# Editing a Minibinder Against RsfS: Lecture Notes

The target is the ribosomal silencing factor RsfS from Candidatus Stercoripulliclostridium.

Target sequence: MEALALTELIYKVLDDKQGGDIEVVELGQSEIADYFVIATGKNFNHVRALAEEVEDKLAAQGVLATRREGLREGRWVVIDYDNVIVHIFSADTREFYCLEKLWKSRNTKSASDSKSE

Starting binder sequence: SPKERMREALVEELKELYAPRRKELEAAGASEDELMQVLIDEAYPLFKEKGITNFTWAEMMDIVMEVQAQ

Computed backbone of the complex, before any changes:
Amino acid sequence: MEALALTELIYKVLDDKQGGDIEVVELGQSEIADYFVIATGKNFNHVRALAEEVEDKLAAQGVLATRREGLREGRWVVIDYDNVIVHIFSADTREFYCLEKLWKSRNTKSASDSKSE
Amino acid sequence: SPKERMREALVEELKELYAPRRKELEAAGASEDELMQVLIDEAYPLFKEKGITNFTWAEMMDIVMEVQAQ
């Protein structure tokens, strides 16, 4: 499955399971991945449930994660699909790391600065 | 512990790799977020390539943030 299509599927799964503040980040020219999908769970049980739902729905379509981290603690779960990496946070952990902020200015401010207003 | 020694070694290696790059980027007017992005891009292959698969994203980010703060 192509990275963008996989990203859109993951977004829908998280949204259907009431994931908070779902953000897709395009990394551009990075060796890490093509996209991040970032979401917030209400508590550690919801974080784990979101992660399990993503894996269950993607496995039903023959897509398996190559790596998974943090499920036990439910504060920062990472599900690695190679070209797409899913990050599911508790709210306080998301605020602490601010991961999406790092690439946000690259995608948004460059377009905004070209002929902005 | 062996993991803690590895962590300390990775901090030092990243500092050495990053220091000249940081100076160039700061001179070019890079923001703190842009500096952090570059550091993460340099750190990620190091963690992956050295077979240090026991380090999580959280552990890698903690190291990166330590390097950036210095």

Both the structures and the verdicts on binding below come from computation, with each complex modelled and its interface scored; nothing here is measured in the laboratory.

## p.Met61Lys

Met61 sits on the binder's third helix, where its side chain lies against Trp76, Tyr97 and Leu99 of the target. The edit replaces this greasy, flexible side chain with a long, positively charged one.

p.Met61Lys seems to diminish predicted affinity, and by a large margin. The running best remains the starting design. The model no longer places Lys61 reliably, so its new contacts cannot be read. A likely reason is that a charged group is a poor match for a patch made of two aromatic residues and a leucine.

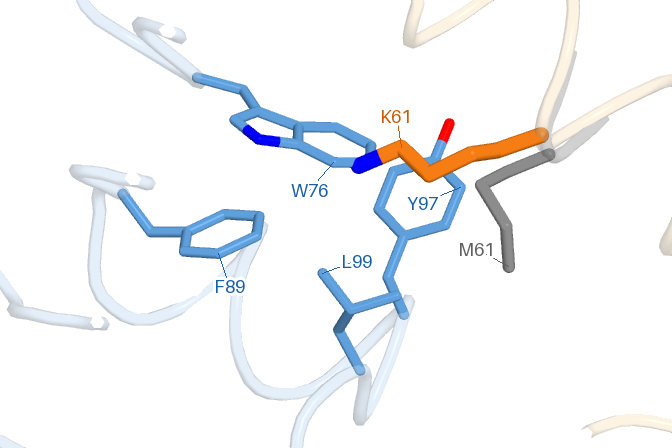
Close-up of p.Met61Lys laid onto the earlier design's pose, with the old side chain in gray, the new one in orange and the target's Trp76, Phe89, Tyr97 and Leu99 in blue. Each close-up shows one of several predicted models, with close polar atoms joined by dashes; the text follows the consensus of the predictions, so the two can differ.

## p.Asp41Glu

Asp41, on the binder's second helix, hydrogen-bonds to Ser30 in a target loop. The edit keeps the negative charge and lengthens the side chain by one carbon.

Entry for p.Asp41Glu; relative to the running best, predicted binding improves. The edit is carried forward. Glu41 keeps the hydrogen bond to Ser30, adds one to the target's Trp103, and also packs against Ser30 and Ile32. The extra length probably lets one acidic side chain serve both the loop and the tryptophan.

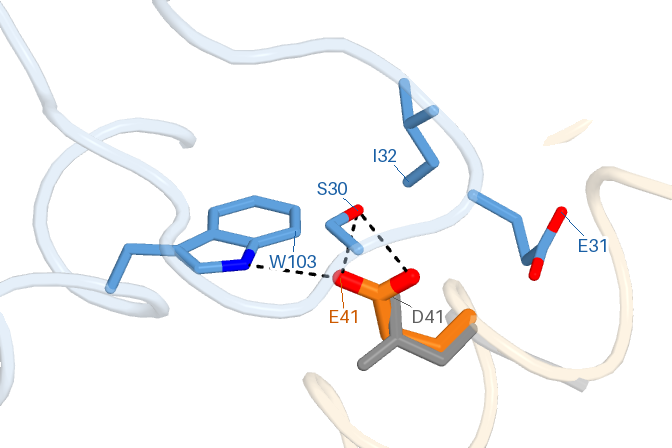
Close-up of p.Asp41Glu with the target's Ser30, Glu31, Ile32 and Trp103.

## p.Tyr44Leu/p.Asp62Phe

This mutant changes two helices at once. Tyr44, on helix 2, packs against the target's Ile32; Asp62, on helix 3, hydrogen-bonds to the target's Tyr97. Leucine removes an aromatic ring at the first position, and phenylalanine replaces a charge with a ring at the second.

With p.Tyr44Leu/p.Asp62Phe, the binder is predicted to bind the target much less tightly. The running best keeps Tyr44 and Asp62. Neither new side chain has a dependable position in the model, so the contacts do not explain the result. Nor can the loss be assigned to one edit, since both change together.

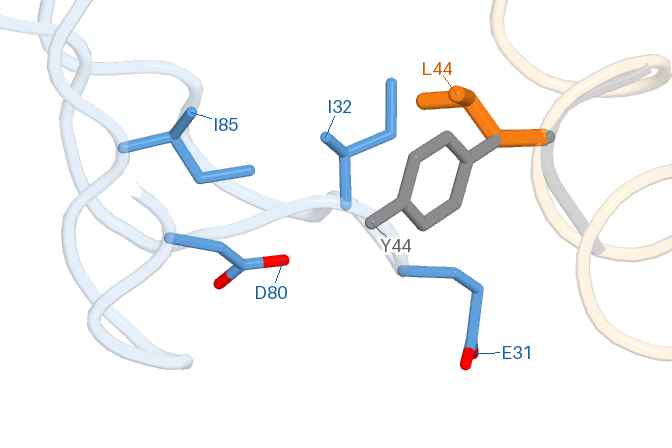
Close-up of p.Tyr44Leu laid onto the earlier design's pose, with the target's Glu31, Ile32, Asp80 and Ile85.

## p.Gln37Arg/p.Ile40Val

Both positions are on helix 2, facing the target's C-terminal helix. Gln37 packs on Leu102 and Trp103, and Ile40 packs on Trp103. The mutant brings in a long, positively charged side chain at 37 and trims a hydrophobic one at 40.

p.Gln37Arg/p.Ile40Val improves predicted binding, and both edits are carried forward. Arg37 still covers Leu102 and Trp103, and its side chain now hydrogen-bonds to the backbone of Leu102. Val40 makes only slight contact with Ile32, Leu102 and Trp103. The arginine's added hydrogen bond is the more visible gain, but the two edits are not separated, so the credit stays shared.

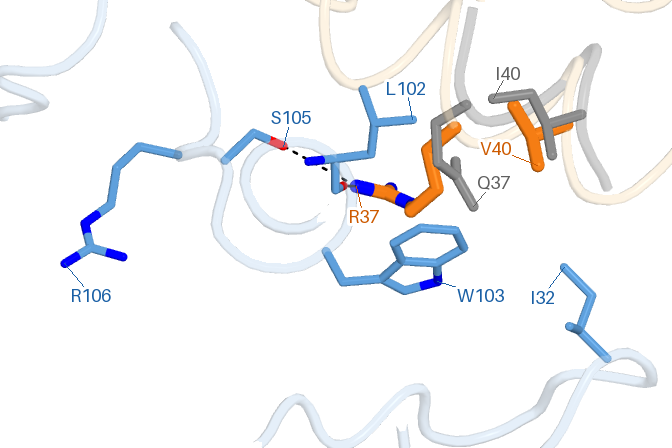
Close-up of p.Gln37Arg/p.Ile40Val with the target's Ile32, Leu102, Trp103, Ser105 and Arg106.

## p.Tyr44Ser/p.Thr56Ser

Tyr44 returns, this time paired with Thr56, a loop residue that packs on Glu69 in a target strand. Both become serine, which is small and polar.

p.Tyr44Ser/p.Thr56Ser seems to diminish affinity, according to the prediction. The running best is unchanged. Ser44 still reaches Ile32, while Ser56 only brushes Arg67 and Glu69. Both edits remove hydrophobic bulk, which may cost packing, but the mutant cannot show which loss matters more.

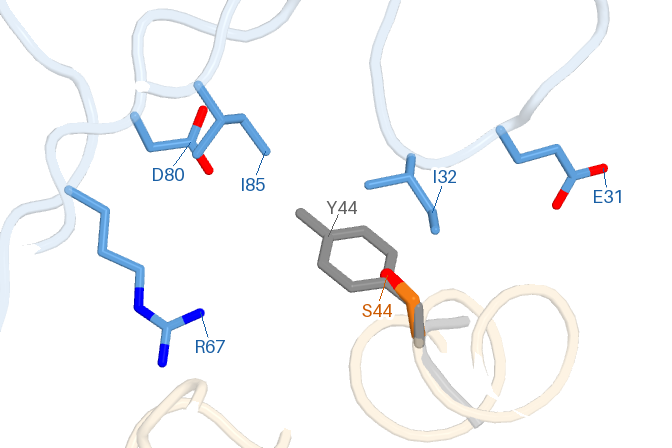
Close-up of p.Tyr44Ser with the target's Glu31, Ile32, Arg67, Asp80 and Ile85.

## p.Glu34Ser/p.Tyr44Leu

Leucine is tried again at 44, now alongside a change at Glu34, a helix 2 residue that makes only marginal contact with the target's Ser105. Tyr44 still packs on Ile32 before the edit.

Entry for p.Glu34Ser/p.Tyr44Leu; relative to the running best, predicted binding deteriorates. Neither edit is kept. Leu44 does pack on Ile32, Ser34 has no lasting contact with the target, and Glu41 no longer packs on Ser30. Leucine is hydrophobic but not aromatic, so the missing ring may contribute, though the paired edit leaves this open.

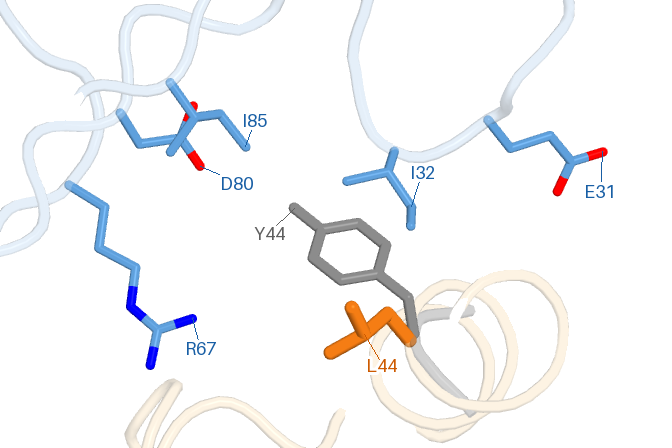
Close-up of p.Tyr44Leu with the target's Glu31, Ile32, Arg67, Asp80 and Ile85.

## p.Asp62Glu

Asp62, on helix 3, hydrogen-bonds to the target's Tyr97. Here it is edited alone, with the charge kept and the side chain made longer.

With p.Asp62Glu, the binder is predicted to bind the target just as tightly. The running best keeps Asp62. Glu62 has no stable contact with the target, so the hydrogen bond to Tyr97 is gone, and Trp57 of the binder no longer packs on Glu69. The prediction apparently tolerates these losses, which suggests that this hydrogen bond contributes little.

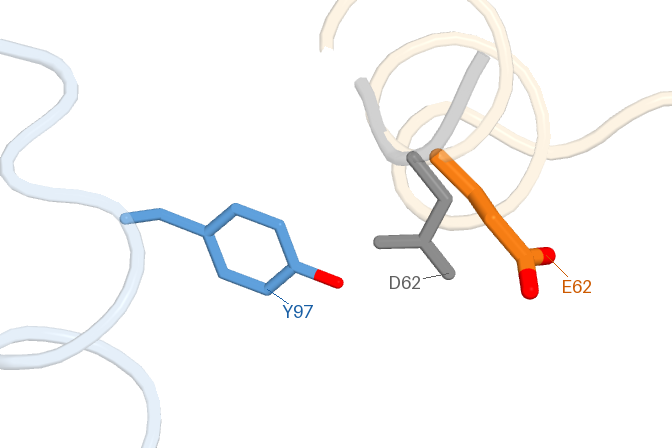
Close-up of p.Asp62Glu with the target's Tyr97.

## p.Asp33Gln

Asp33, near the start of helix 2, packs on the target's Lys101 and forms a salt bridge with it. Glutamine is polar and longer, but uncharged.

p.Asp33Gln has no effect on predicted binding, and the running best stands. Gln33 still packs on Lys101, but the salt bridge is lost. Its loss costs nothing visible, perhaps because a charge pair at a solvent-exposed site often adds little net stability.

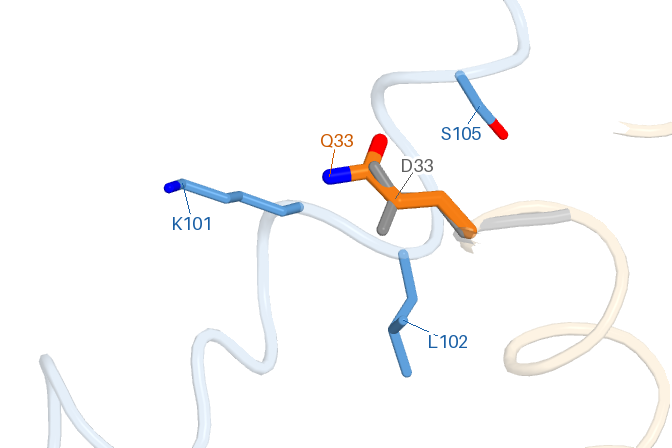
Close-up of p.Asp33Gln with the target's Lys101, Leu102 and Ser105.

## p.Glu34Thr

Glu34 is now edited by itself. Its only contact is a faint one with the target's Ser105, and threonine is shorter and uncharged.

p.Glu34Thr seems to leave predicted affinity intact. Glu34 stays in the running best. Thr34 makes no steady contact with the target, and since the glutamate offered so little to begin with, there is probably little to lose.

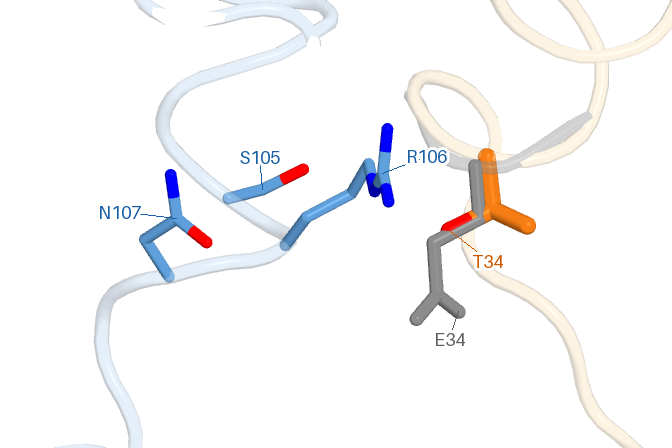
Close-up of p.Glu34Thr with the target's Ser105, Arg106 and Asn107.

## p.Asp33Ser/p.Tyr44Phe

This mutant shortens Asp33, the partner of the target's Lys101, and removes only the hydroxyl group from Tyr44, leaving its ring in place over Ile32.

Entry for p.Asp33Ser/p.Tyr44Phe; relative to the running best, predicted binding persists unchanged. Neither edit is adopted. Ser33 has only light contact with Lys101 and Leu102, while Phe44 still packs on Ile32. Nearby, Pro45 of the binder now packs on the target's Glu31, and Glu41 stops packing on Ile32. Because phenylalanine retains the ring, the tyrosine's hydroxyl seems dispensable.

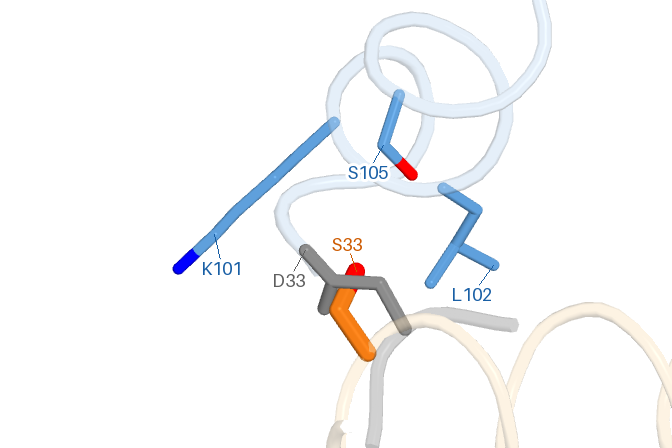
Close-up of p.Asp33Ser with the target's Lys101, Leu102 and Ser105.

## p.Ala58Glu

Ala58, on helix 3, packs its small side chain on Trp76 in a target strand. Glutamate adds both reach and negative charge.

With p.Ala58Glu, the binder is predicted to bind the target about as tightly as before. The running best keeps Ala58. Glu58 gains a salt bridge with the target's Arg75 and a hydrogen bond to Tyr97, and it packs on both Trp76 and Tyr97. Meanwhile, Trp57 no longer packs on Glu69. More contacts do not bring a better prediction here; the cost of stripping water from a charged group may offset them.

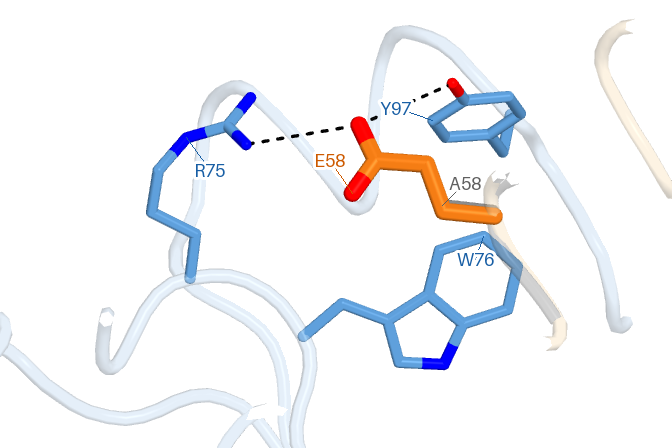
Close-up of p.Ala58Glu with the target's Arg75, Trp76 and Tyr97.

## p.Pro45Arg

Pro45 lies within helix 2, next to Tyr44, and has only fleeting contact with Glu31 in a target loop. The edit replaces a rigid, uncharged residue with a long, positive one.

p.Pro45Arg improves predicted binding, and Arg45 joins the running best. The new side chain forms a salt bridge with Glu31. Opposite charges offer a simple explanation, and as this is a single edit, the gain belongs to it alone.

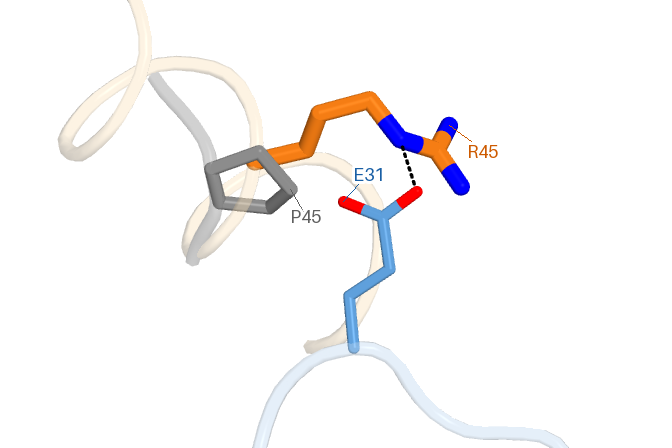
Close-up of p.Pro45Arg with the target's Glu31.

## p.Met36Lys

Met36, on helix 2, packs on the target's Leu102. Lysine has similar length but ends in a positive charge.

p.Met36Lys seems to leave affinity intact, as far as the prediction shows. Met36 remains in the running best. Lys36 still packs on Leu102, Val40 now packs on Trp103, and the backbone of the binder's Thr53 gains a hydrogen bond to Arg67. The hydrocarbon part of lysine can probably stand in for methionine against a single leucine.

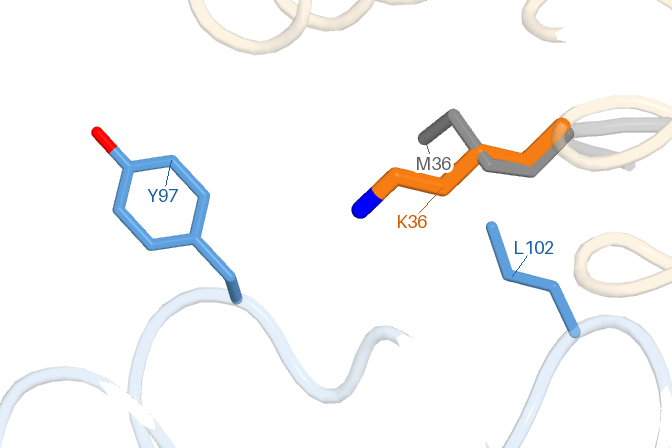
Close-up of p.Met36Lys with the target's Tyr97 and Leu102.

## p.Lys23Ala

Lys23 is on helix 1 and has no steady contact with the target. Alanine removes its charge and most of its length.

Entry for p.Lys23Ala; relative to the running best, predicted binding persists unchanged. Lys23 is retained. Ala23 does not touch the target either, although Val40 now packs on Trp103. An edit away from the interface has little direct means of changing binding.

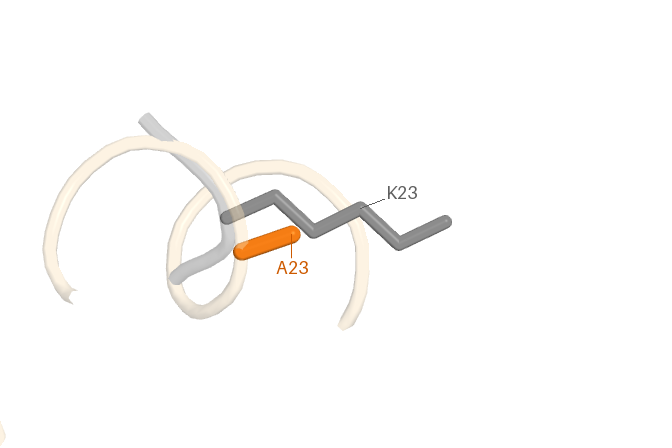
Close-up of p.Lys23Ala, with no target residue close enough to be drawn.

## p.Met36Lys/p.Glu49Arg

The lysine at 36 returns, joined by a charge reversal at Glu49, a helix 2 residue without steady target contact.

With p.Met36Lys/p.Glu49Arg, the binder is predicted to bind the target just as tightly. Neither edit enters the running best. Lys36 packs on Leu102 as methionine does, and Arg49 finds no stable partner on the target. That fits the earlier result for lysine at 36.

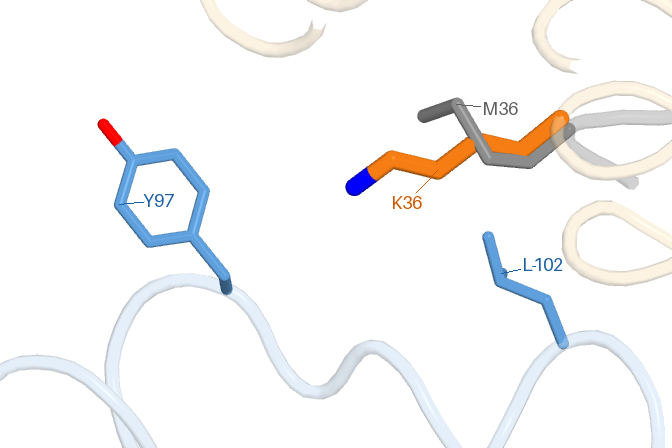
Close-up of p.Met36Lys with the target's Tyr97 and Leu102.

## p.Phe55Ile/p.Asp62Asn

Phe55, in the loop before helix 3, hydrogen-bonds to the target's Arg67 through its backbone. Asp62 hydrogen-bonds to Tyr97. The mutant swaps an aromatic residue for an aliphatic one and an acid for its neutral amide.

p.Phe55Ile/p.Asp62Asn has no effect on predicted binding, and the running best is unaltered. Both hydrogen bonds persist. The one from residue 55 comes from the backbone, so it need not depend on the side chain, and Asn62 is still polar enough to bond with Tyr97.

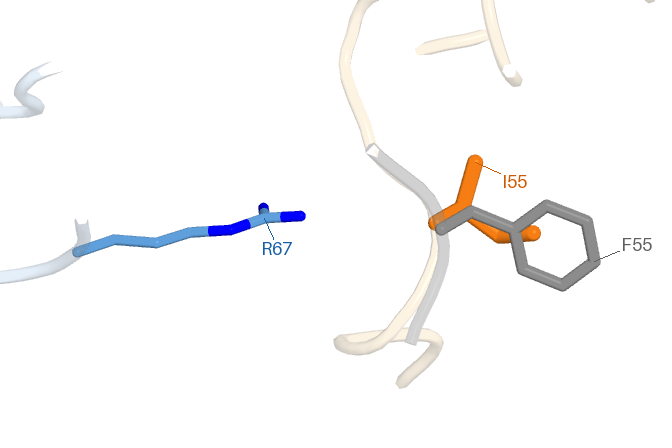
Close-up of p.Phe55Ile with the target's Arg67.

## p.Lys48Arg

Lys48, on helix 2, only skims the target's Glu31. Arginine retains the positive charge on a larger end group.

p.Lys48Arg seems to leave predicted affinity intact, so Lys48 stays. Arg48 packs on Glu31 and forms a salt bridge with it. Since Arg45 already pairs with Glu31, a second positive partner may be largely redundant.

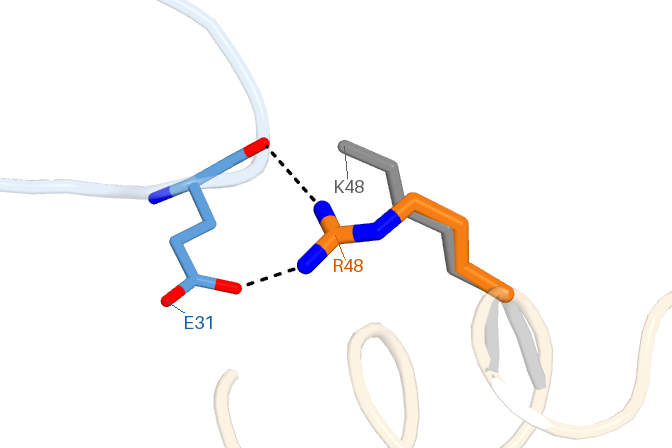
Close-up of p.Lys48Arg with the target's Glu31.

## p.Met36Leu

Met36 is edited once more, this time to another hydrophobic residue, with Leu102 as the target contact.

Entry for p.Met36Leu; relative to the running best, predicted binding persists unchanged. Met36 stays. Leu36 packs on Leu102 just as methionine does, so one hydrophobic side chain seems to substitute for the other.

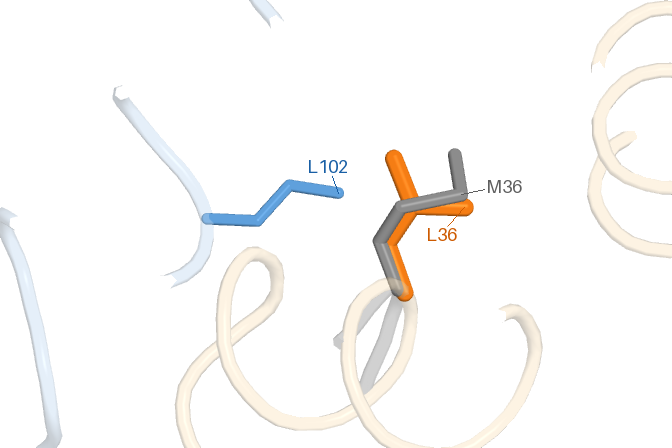
Close-up of p.Met36Leu with the target's Leu102.

## The best design

The overall best is the starting design carrying p.Gln37Arg/p.Ile40Val/p.Asp41Glu/p.Pro45Arg. It is predicted to bind far better than the start, and its modelled interface is confident.

Final binder sequence: SPKERMREALVEELKELYAPRRKELEAAGASEDELMRVLVEEAYRLFKEKGITNFTWAEMMDIVMEVQAQ

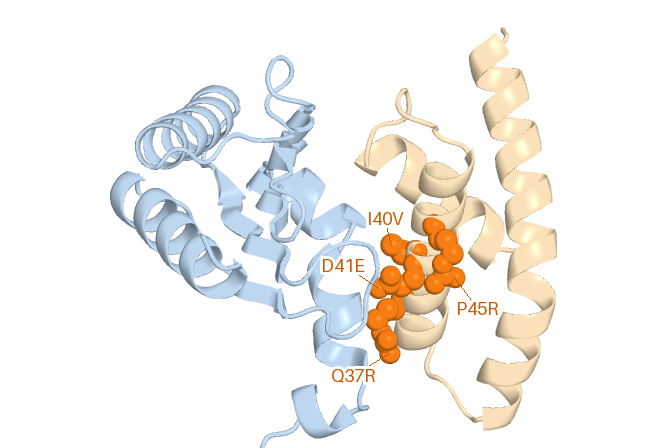
The whole final complex, with the target in pale blue, the binder in pale orange and the side chains that differ from the start as orange spheres.

## What this target wants from a binder

The predictions favor a binder that treats the target as two kinds of surface. Around Trp76, Tyr97 and Leu99 the surface is hydrophobic, and position 61 should stay uncharged and greasy: lysine there is strongly disfavored. Trp57 makes the broadest set of contacts, reaching Ile32, Phe36, Glu69, Trp76, Val78 and His87, but it is never edited, so its importance is inferred from contacts alone.

Around the loop at Ser30, Glu31 and Ile32, well-placed polar and charged groups pay off. Position 41 favors glutamate over aspartate, and position 45 favors arginine, which pairs with Glu31. Arginine at 37 suits Leu102 and Trp103, though its benefit is known only together with valine at 40. Position 44 appears to want an aromatic ring: phenylalanine is tolerated, while leucine and serine appear only in mutants that fare worse, always with a second edit.

Other positions are forgiving. Position 36 accepts methionine, leucine or lysine against Leu102. Position 33 does not seem to need its salt bridge with Lys101, and position 62 tolerates glutamate or, alongside p.Phe55Ile, asparagine; phenylalanine there is doubtful, having been seen only in a failing pair. Positions 23 and 34 have little influence in the edits tried.

The predictions also caution against counting contacts. New salt bridges from positions 48 and 58 bring no expected gain, whereas the one from position 45 does. What to avoid, then, is charge against the hydrophobic patch, loss of the ring at 44, and the assumption that every added contact strengthens binding.